# A nanobody against the helix and strand surface of ParE

The binding site on the plasmid stabilization system protein ParE from Burkholderia poses a problem of mixed chemistry. Its helices set nonpolar side chains among acids and amides, while a neighbouring strand exposes backbone groups. A binder must cover the nonpolar surface without leaving buried polar groups short of partners.

The target sequence is: MTPAPYRVVFSPEAVDQLSELEARIAARGAPVTAQRYVDAIVTFCEQLDRFPQRGVPREDLLVGLRLTHYRGSTVIAYRITEEQVAVLGIYHGGQDYAADFQSSIDD

The starting nanobody (VHH) is: QVKLQESGGGLVQPGGSLRLSCASSVPRLLTLYMGWYRQAPGKQRELVAGINKDGSTNYADSVKGRFTISRDDAKNTVFLQMNSLTTEDTAVYYCNARANYYRSGIQYWGQGTQVTVSS

The two are predicted to dock like this:
Amino acid sequence: MTPAPYRVVFSPEAVDQLSELEARIAARGAPVTAQRYVDAIVTFCEQLDRFPQRGVPREDLLVGLRLTHYRGSTVIAYRITEEQVAVLGIYHGGQDYAADFQSSIDD
Amino acid sequence: QVKLQESGGGLVQPGGSLRLSCASSVPRLLTLYMGWYRQAPGKQRELVAGINKDGSTNYADSVKGRFTISRDDAKNTVFLQMNSLTTEDTAVYYCNARANYYRSGIQYWGQGTQVTVSS
Repeated sequence: MTPAPYRVVFSPEAVDQLSELEARIAARGAPVTAQRYVDAIVTFCEQLDRFPQRGVPREDLLVGLRLTHYRGSTVIAYRITEEQVAVLGIYHGGQDYAADFQSSIDD
Repeated sequence: QVKLQESGGGLVQPGGSLRLSCASSVPRLLTLYMGWYRQAPGKQRELVAGINKDGSTNYADSVKGRFTISRDDAKNTVFLQMNSLTTEDTAVYYCNARANYYRSGIQYWGQGTQVTVSS
């Protein structure tokens, strides 16, 4: 019996980060290229619906946190619950994702 | 911060037409639904038209046959073509989007654009 897939959902913060990334890429060239790049990241995140435990646990940053990488330079921070994979953050080259969790994780 | 920006409102004579635009910075693949609502003075906000991620549309009975919602995915923009306008269509029109969010969907609202139908 194949396990039921998780529902992949995004936090408001992750939506903001993807919007900002798209705008930054569009400003450098082609908005269609920026949209395709962000679409690819979203599609990759949605593939976490199966076998989401494959990401690296980072309980030191936040209880239940896992990290995975898209194409080496993009870090995807997420958490697994009973029926959901919650994408909490999308970080691209040069961003310090650990600072976001260490400075504001009391919540 | 602002995710939805409306444009295209204004003053028009009865029988005239307007086309509203709503530019979205919500990533398109995360958008489940976009729609137009309107609110006339002293009235509750009401749905005018909506478009789902799969492209299916819905309309309020009062606008069927006169208004058309459409989407341009490349521009991440939704349009409302309003034809055969009457004074009953005078209102502030708001763009709305629902995005994928754990536990419940998140709604974004634009600031609104005034449509005035007057002779």

Numbering is sequential along each chain and follows no antibody scheme. All structures and binding changes here are computed by a model that scores predicted interfaces, and none is measured. Each round mutates the current lead, initially the starting nanobody.

## Round 1: S104R

Ser104, in the binder's CDR3 loop, has no steady contact with ParE. With arginine in its place, the variant scores below the current lead and is set aside. Its placement on the target is uncertain, and no lost contact of the serine explains the decline.

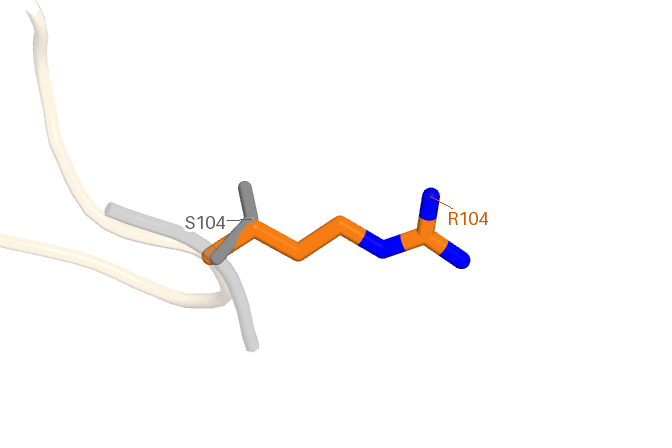
S104R overlaid on the earlier pose, with the old side chain gray and the new one orange; target residues, blue in other close-ups, are too distant to appear. Throughout, dashed lines are the polar contacts of just the one model drawn; some don't hold up in repeat predictions, and the text doesn't count them.

## Round 2: L30Y

Tyrosine replaces CDR1 Leu30, which rests against the target's Phe10 and Val42. Predicted binding is far weaker, so leucine stays. The model finds no reliable bound arrangement. A larger ring with a polar hydroxyl probably fits poorly in this nonpolar patch between strand and helix.

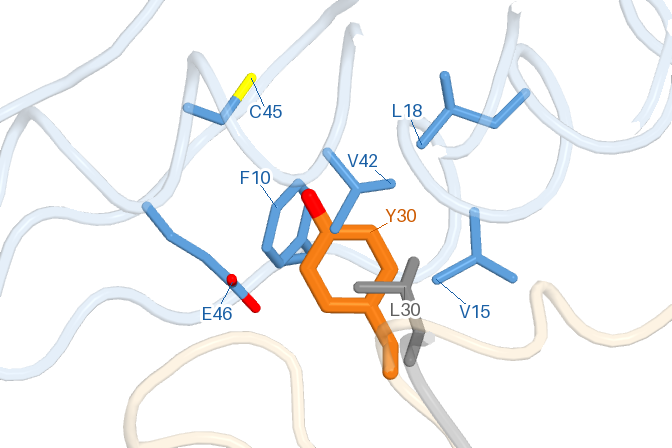
L30Y overlaid on the earlier pose, near target Phe10, Val15, Leu18 and Val42.

## Round 3: R28S

Arg28 in CDR1 lies against the target's Gln35, hydrogen-bonds to it and forms a salt bridge with Asp39. Shortening it to serine weakens predicted binding, and the mutation is dropped. The new contacts are uncertain, but serine has neither the reach nor the charge to reproduce the ion pair, a likely source of the loss.

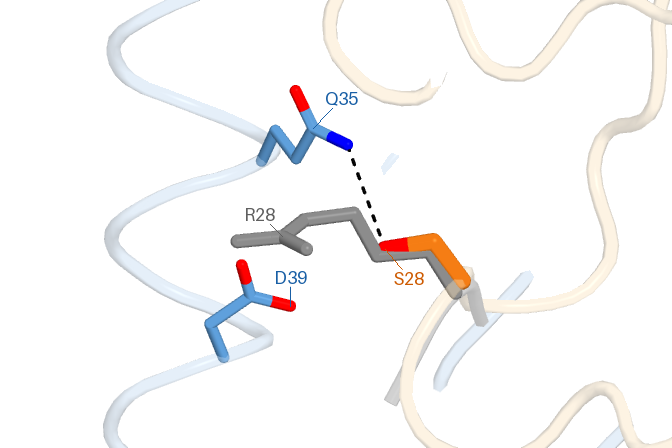
R28S beside target Gln35 and Asp39.

## Round 4: V26T + Y102Q

Threonine replaces CDR1 Val26, which only grazes target Val15 and Ser19, and glutamine replaces CDR3 Tyr102, which covers target Val9, Ser11 and Ala86. The pair scores far below the current lead and is discarded. No dependable complex emerges. Losing the aromatic surface may matter, as may the added polarity in CDR1, but the effects cannot be separated.

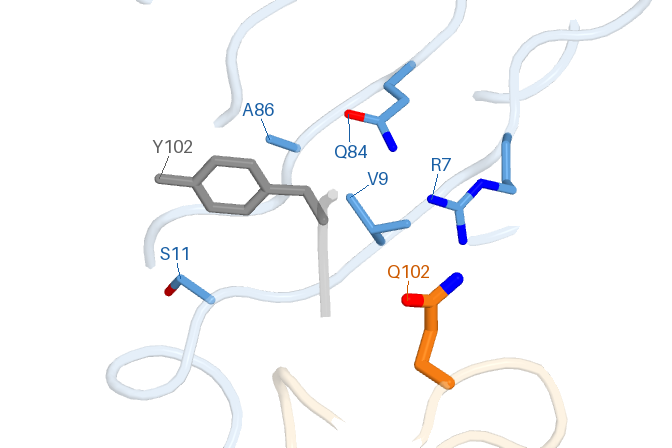
Y102Q overlaid on the earlier pose, near target Val9, Ser11 and Ala86.

## Round 5: V26Y

The binder's Val26, in marginal contact with target Val15 and Ser19, now becomes tyrosine. Predicted binding is much weaker, and valine is retained. The variant cannot be placed with confidence. The valine's slight contacts do not explain so large a loss, though it may help shape CDR1 in a way that a bulky ring cannot.

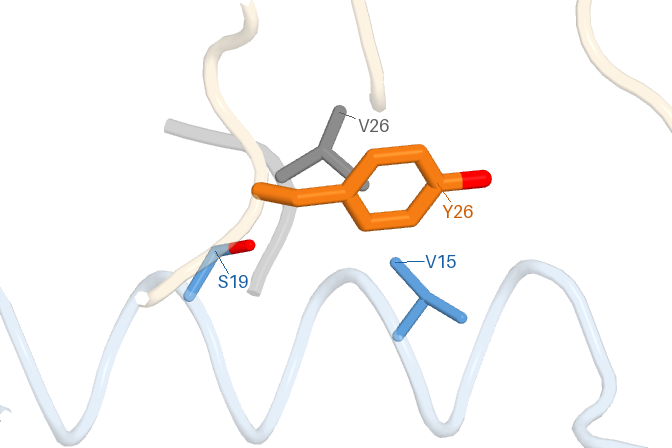
V26Y beside target Val15 and Ser19.

## Round 6: P27W + N100V

Tryptophan replaces CDR1 Pro27, which nestles against target Leu18 and Val38. Valine replaces CDR3 Asn100, which hydrogen-bonds to the backbone of target Val8 and touches Val9. The result scores far below the current lead, and neither mutation is kept. Its binding geometry is unresolved. Tryptophan could crowd the helices, and valine's side chain cannot form a hydrogen bond, so either could be responsible.

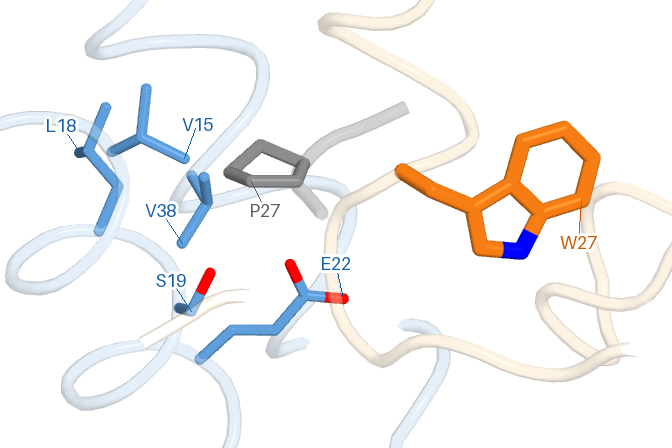
P27W overlaid on the earlier pose, near target Leu18, Ser19, Glu22 and Val38.

## Round 7: R28T + N100S

The binder's Arg28, partner of target Gln35 and Asp39, becomes threonine, while its Asn100, bonded to the target's Val8 backbone, becomes serine. Together they give far weaker predicted binding, and both are dropped. The model offers no trustworthy placement. These short hydroxyl side chains may fail to reach the old partners, although the share of each is unknown.

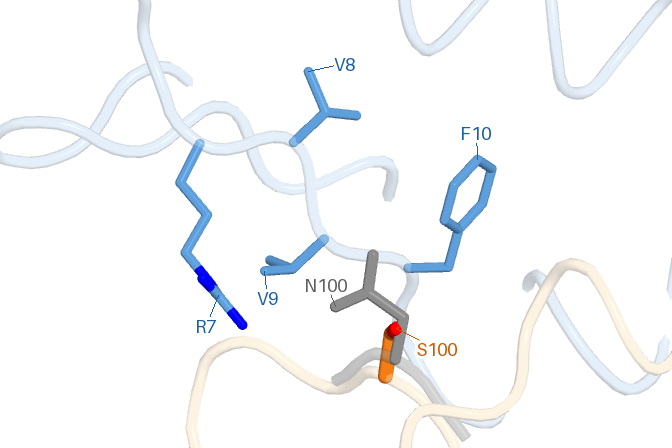
N100S beside target Arg7, Val8, Val9 and Phe10.

## Round 8: L29Y

Leu29 in CDR1 lies across Asp39 and Val42 on a target helix. A tyrosine here scores far below the current lead and is rejected. Its contacts cannot be assigned reliably. One plausible reading is that a broad, rigid ring cannot settle against this stretch of helix.

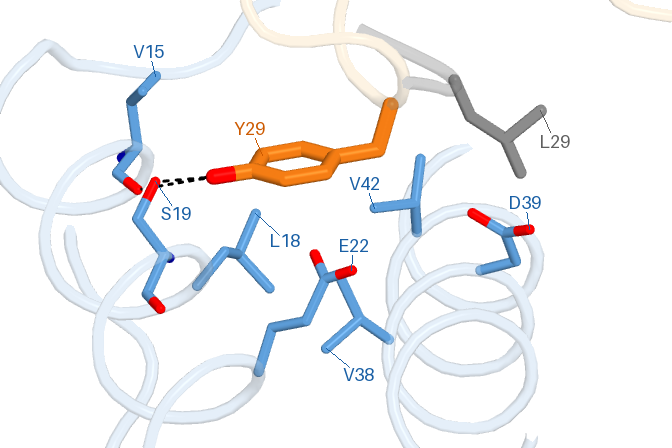
L29Y with target residues including Leu18, Val38, Asp39 and Val42.

## Round 9: L29K

The same binder leucine, resting on target Asp39 and Val42, becomes lysine. Predicted binding is stronger, and the L29K variant becomes the current lead.

Lys29 preserves the packing on both residues. In the binder's framework, a backbone hydrogen bond to target Gln35 passes from Asp73 to Ala74, and Lys3 loses its salt bridge with target Asp16. Lysine's flexible methylene chain probably substitutes for leucine while its positive charge suits the acidic helix, though it forms no salt bridge in this model.

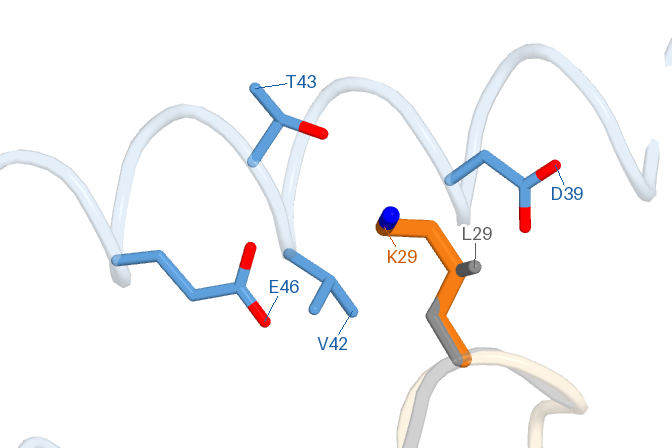
L29K beside target Asp39, Val42, Thr43 and Glu46.

## Round 10: R28T

In the current lead, Arg28 lies along target Gln35 and Asp39, hydrogen-bonding to the first and forming a salt bridge with the second. Threonine at this position makes predicted binding far weaker, so arginine remains. The complex is poorly defined. As with serine, loss of charge and reach is the likely cause, and the neighbouring Lys29 apparently cannot compensate.

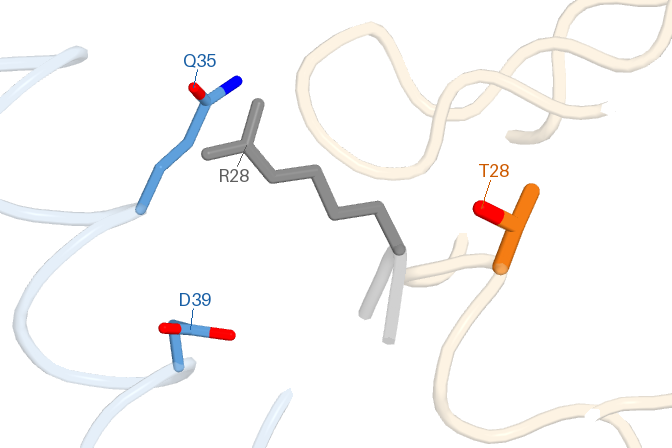
R28T beside target Gln35 and Asp39.

## Round 11: Y102L

Leucine replaces the binder's Tyr102, which contacts target Val9, Ser11 and Ala86 and, in the current lead, shares a backbone-to-backbone hydrogen bond with Phe10. The variant scores about level with the current lead and is not adopted. Leu102 keeps the Val9 contact and the backbone bond but loses the rest. This suggests that the aromatic ring is dispensable when a nonpolar side chain still covers Val9.

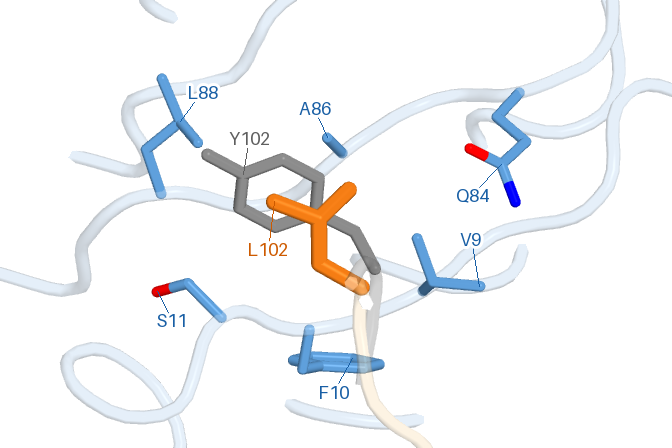
Y102L near target Val9, Phe10, Ser11 and Ala86.

## Round 12: L30Y

Tyrosine again replaces the binder's Leu30, still seated on target Phe10 and Val42 but now next to Lys29. The variant scores far below the current lead and is discarded. Once more it has no well-defined position on ParE. The same result in both backgrounds points to a local mismatch of size or polarity.

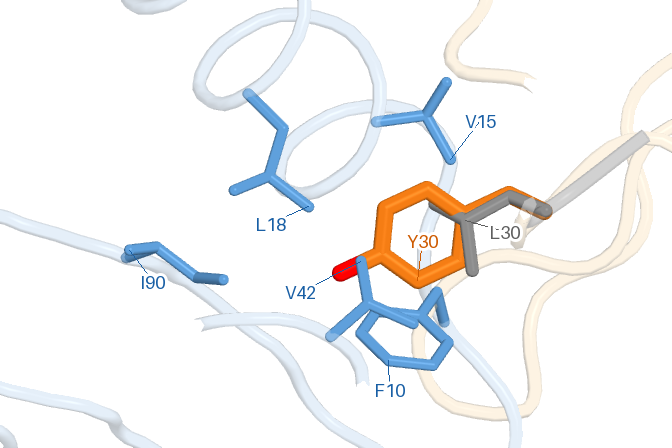
L30Y overlaid on the earlier pose, near target Phe10, Leu18, Val42 and Ile90.

## Round 13: R103Y

Arg103 in CDR3, which makes no persistent contact with ParE, becomes tyrosine. Predicted binding is essentially unchanged, and the current lead keeps its arginine. Tyrosine finds no steady partner either. The exchange of a charged chain for a ring probably matters little because neither engages the target.

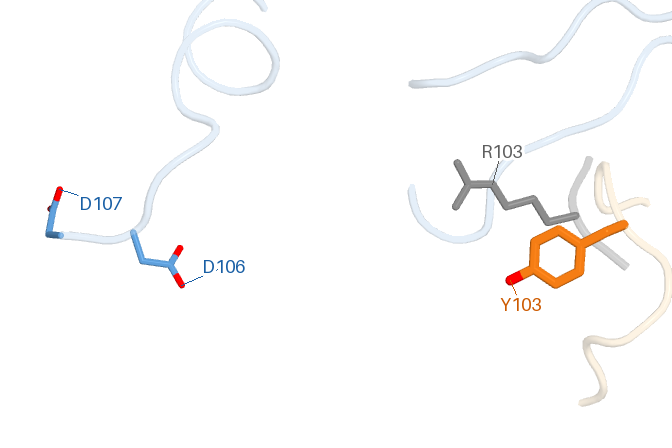
R103Y with target Asp106 and Asp107.

## Round 14: R28Y

Tyrosine takes the place of the binder's Arg28, which bonds to and lies against target Gln35 and Asp39. This variant scores below the current lead and is not carried forward.

Tyr28 still touches Gln35, but its hydrogen bond and the Asp39 interactions are gone. The binder's Lys29 gains a hydrogen bond to target Thr43, and the backbone bond to Gln35 returns from binder Ala74 to Asp73. These adjustments seem insufficient to replace arginine's polar interactions.

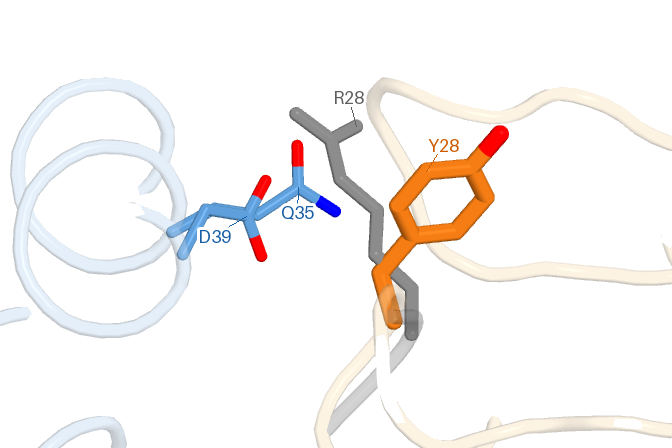
R28Y beside target Gln35 and Asp39.

## Round 15: Y101S + Y102L

In CDR3, serine replaces Tyr101, which leans on target Ser11, Pro12 and Val15. Leucine replaces Tyr102, which covers target Val9, Ser11 and Ala86 and bonds to the Phe10 backbone. The pair scores above the current lead, and both mutations are carried forward with L29K.

Ser101 only brushes target Val9 and Phe10. Leu102 keeps the backbone bond and reaches Ser11 and Ala86 as well as Val9. Since Y102L alone makes little difference, the gain appears to require Y101S, by itself or in concert with leucine. A smaller neighbour may let the loop sit closer to the strand.

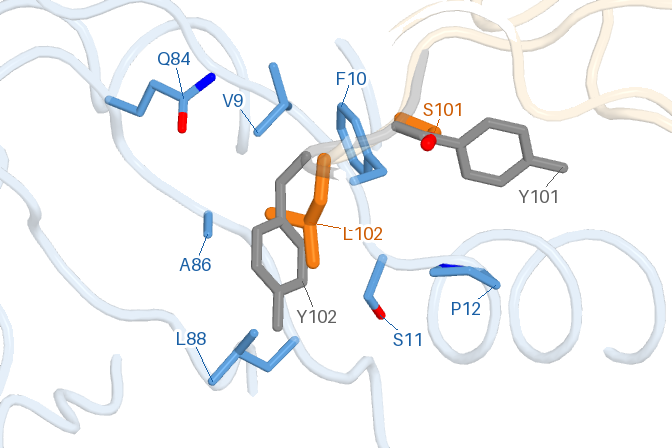
Y101S + Y102L near target Val9, Phe10, Ser11, Pro12 and Ala86.

## Round 16: P27K + L30F

Lysine replaces the binder's Pro27, now against target Leu18, Ser19 and Val38, and phenylalanine replaces its Leu30, against target Phe10, Val15 and Val42. Predicted binding is far weaker, and the current lead stands. The model cannot settle on a convincing complex. A charge in nonpolar surroundings, loss of proline's rigidity or crowding by the ring could each contribute, and neither mutation is tested alone.

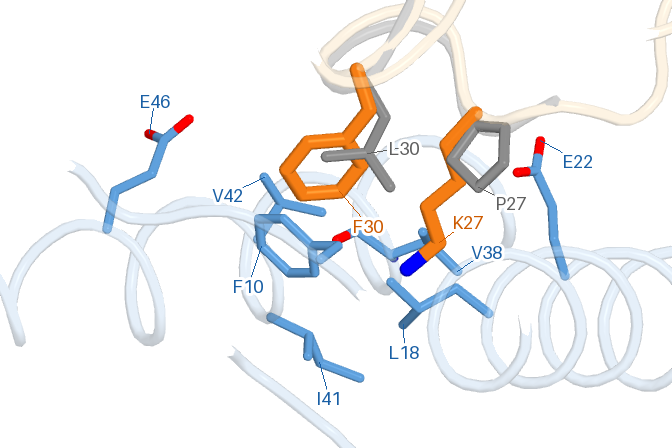
P27K + L30F overlaid on the earlier pose, near target Phe10, Leu18, Val38 and Val42.

## The resulting design

The best design overall carries L29K + Y101S + Y102L and scores far above the starting nanobody. Its interface is predicted with moderate confidence.

Its sequence is: QVKLQESGGGLVQPGGSLRLSCASSVPRKLTLYMGWYRQAPGKQRELVAGINKDGSTNYADSVKGRFTISRDDAKNTVFLQMNSLTTEDTAVYYCNARANSLRSGIQYWGQGTQVTVSS

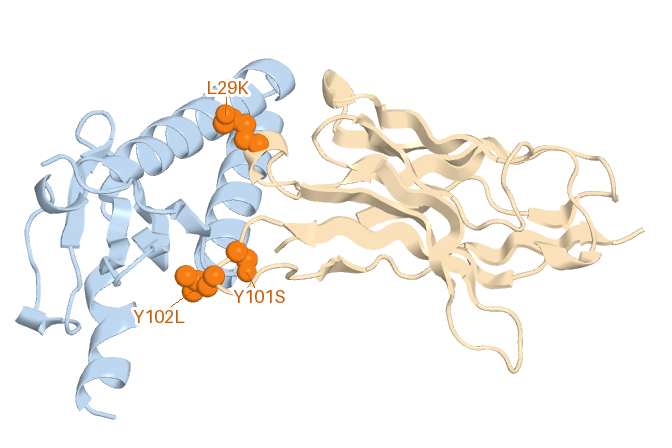
The whole final complex, with ParE pale blue, the binder pale orange and the side chains changed by L29K + Y101S + Y102L as orange spheres.

## What ParE wants from a binder

Along the target's helices, the predictions favor compact nonpolar side chains beside long, positive ones in CDR1. Pro27 fits against target Leu18, Ser19 and Val38, and Leu30 against target Phe10, Val15 and Val42. Arg28 engages target Gln35 and Asp39, while Lys29 lies over Asp39 and Val42 and, in the final model, forms a salt bridge with target Glu46.

Along the strand, they favor backbone recognition with modest bulk in CDR3. Asn100 bonds to the target's Val8 backbone, and Leu102 pairs its backbone with target Phe10 while covering Val9, with a small serine preferred beside it at position 101. The binder's Ile106 rests on target Pro12, and framework residues Gln1, Ser25 and Ala74 add hydrogen bonds to target Glu20, Ser19 and Gln35, respectively. These peripheral positions are untested by mutation.

The predictions disfavor replacing the binder's Arg28 with serine, threonine or tyrosine, placing tyrosine at 26, 29 or 30, and adding arginine at 104. Keeping Pro27 and Asn100 is prudent, although that evidence comes only from paired mutations.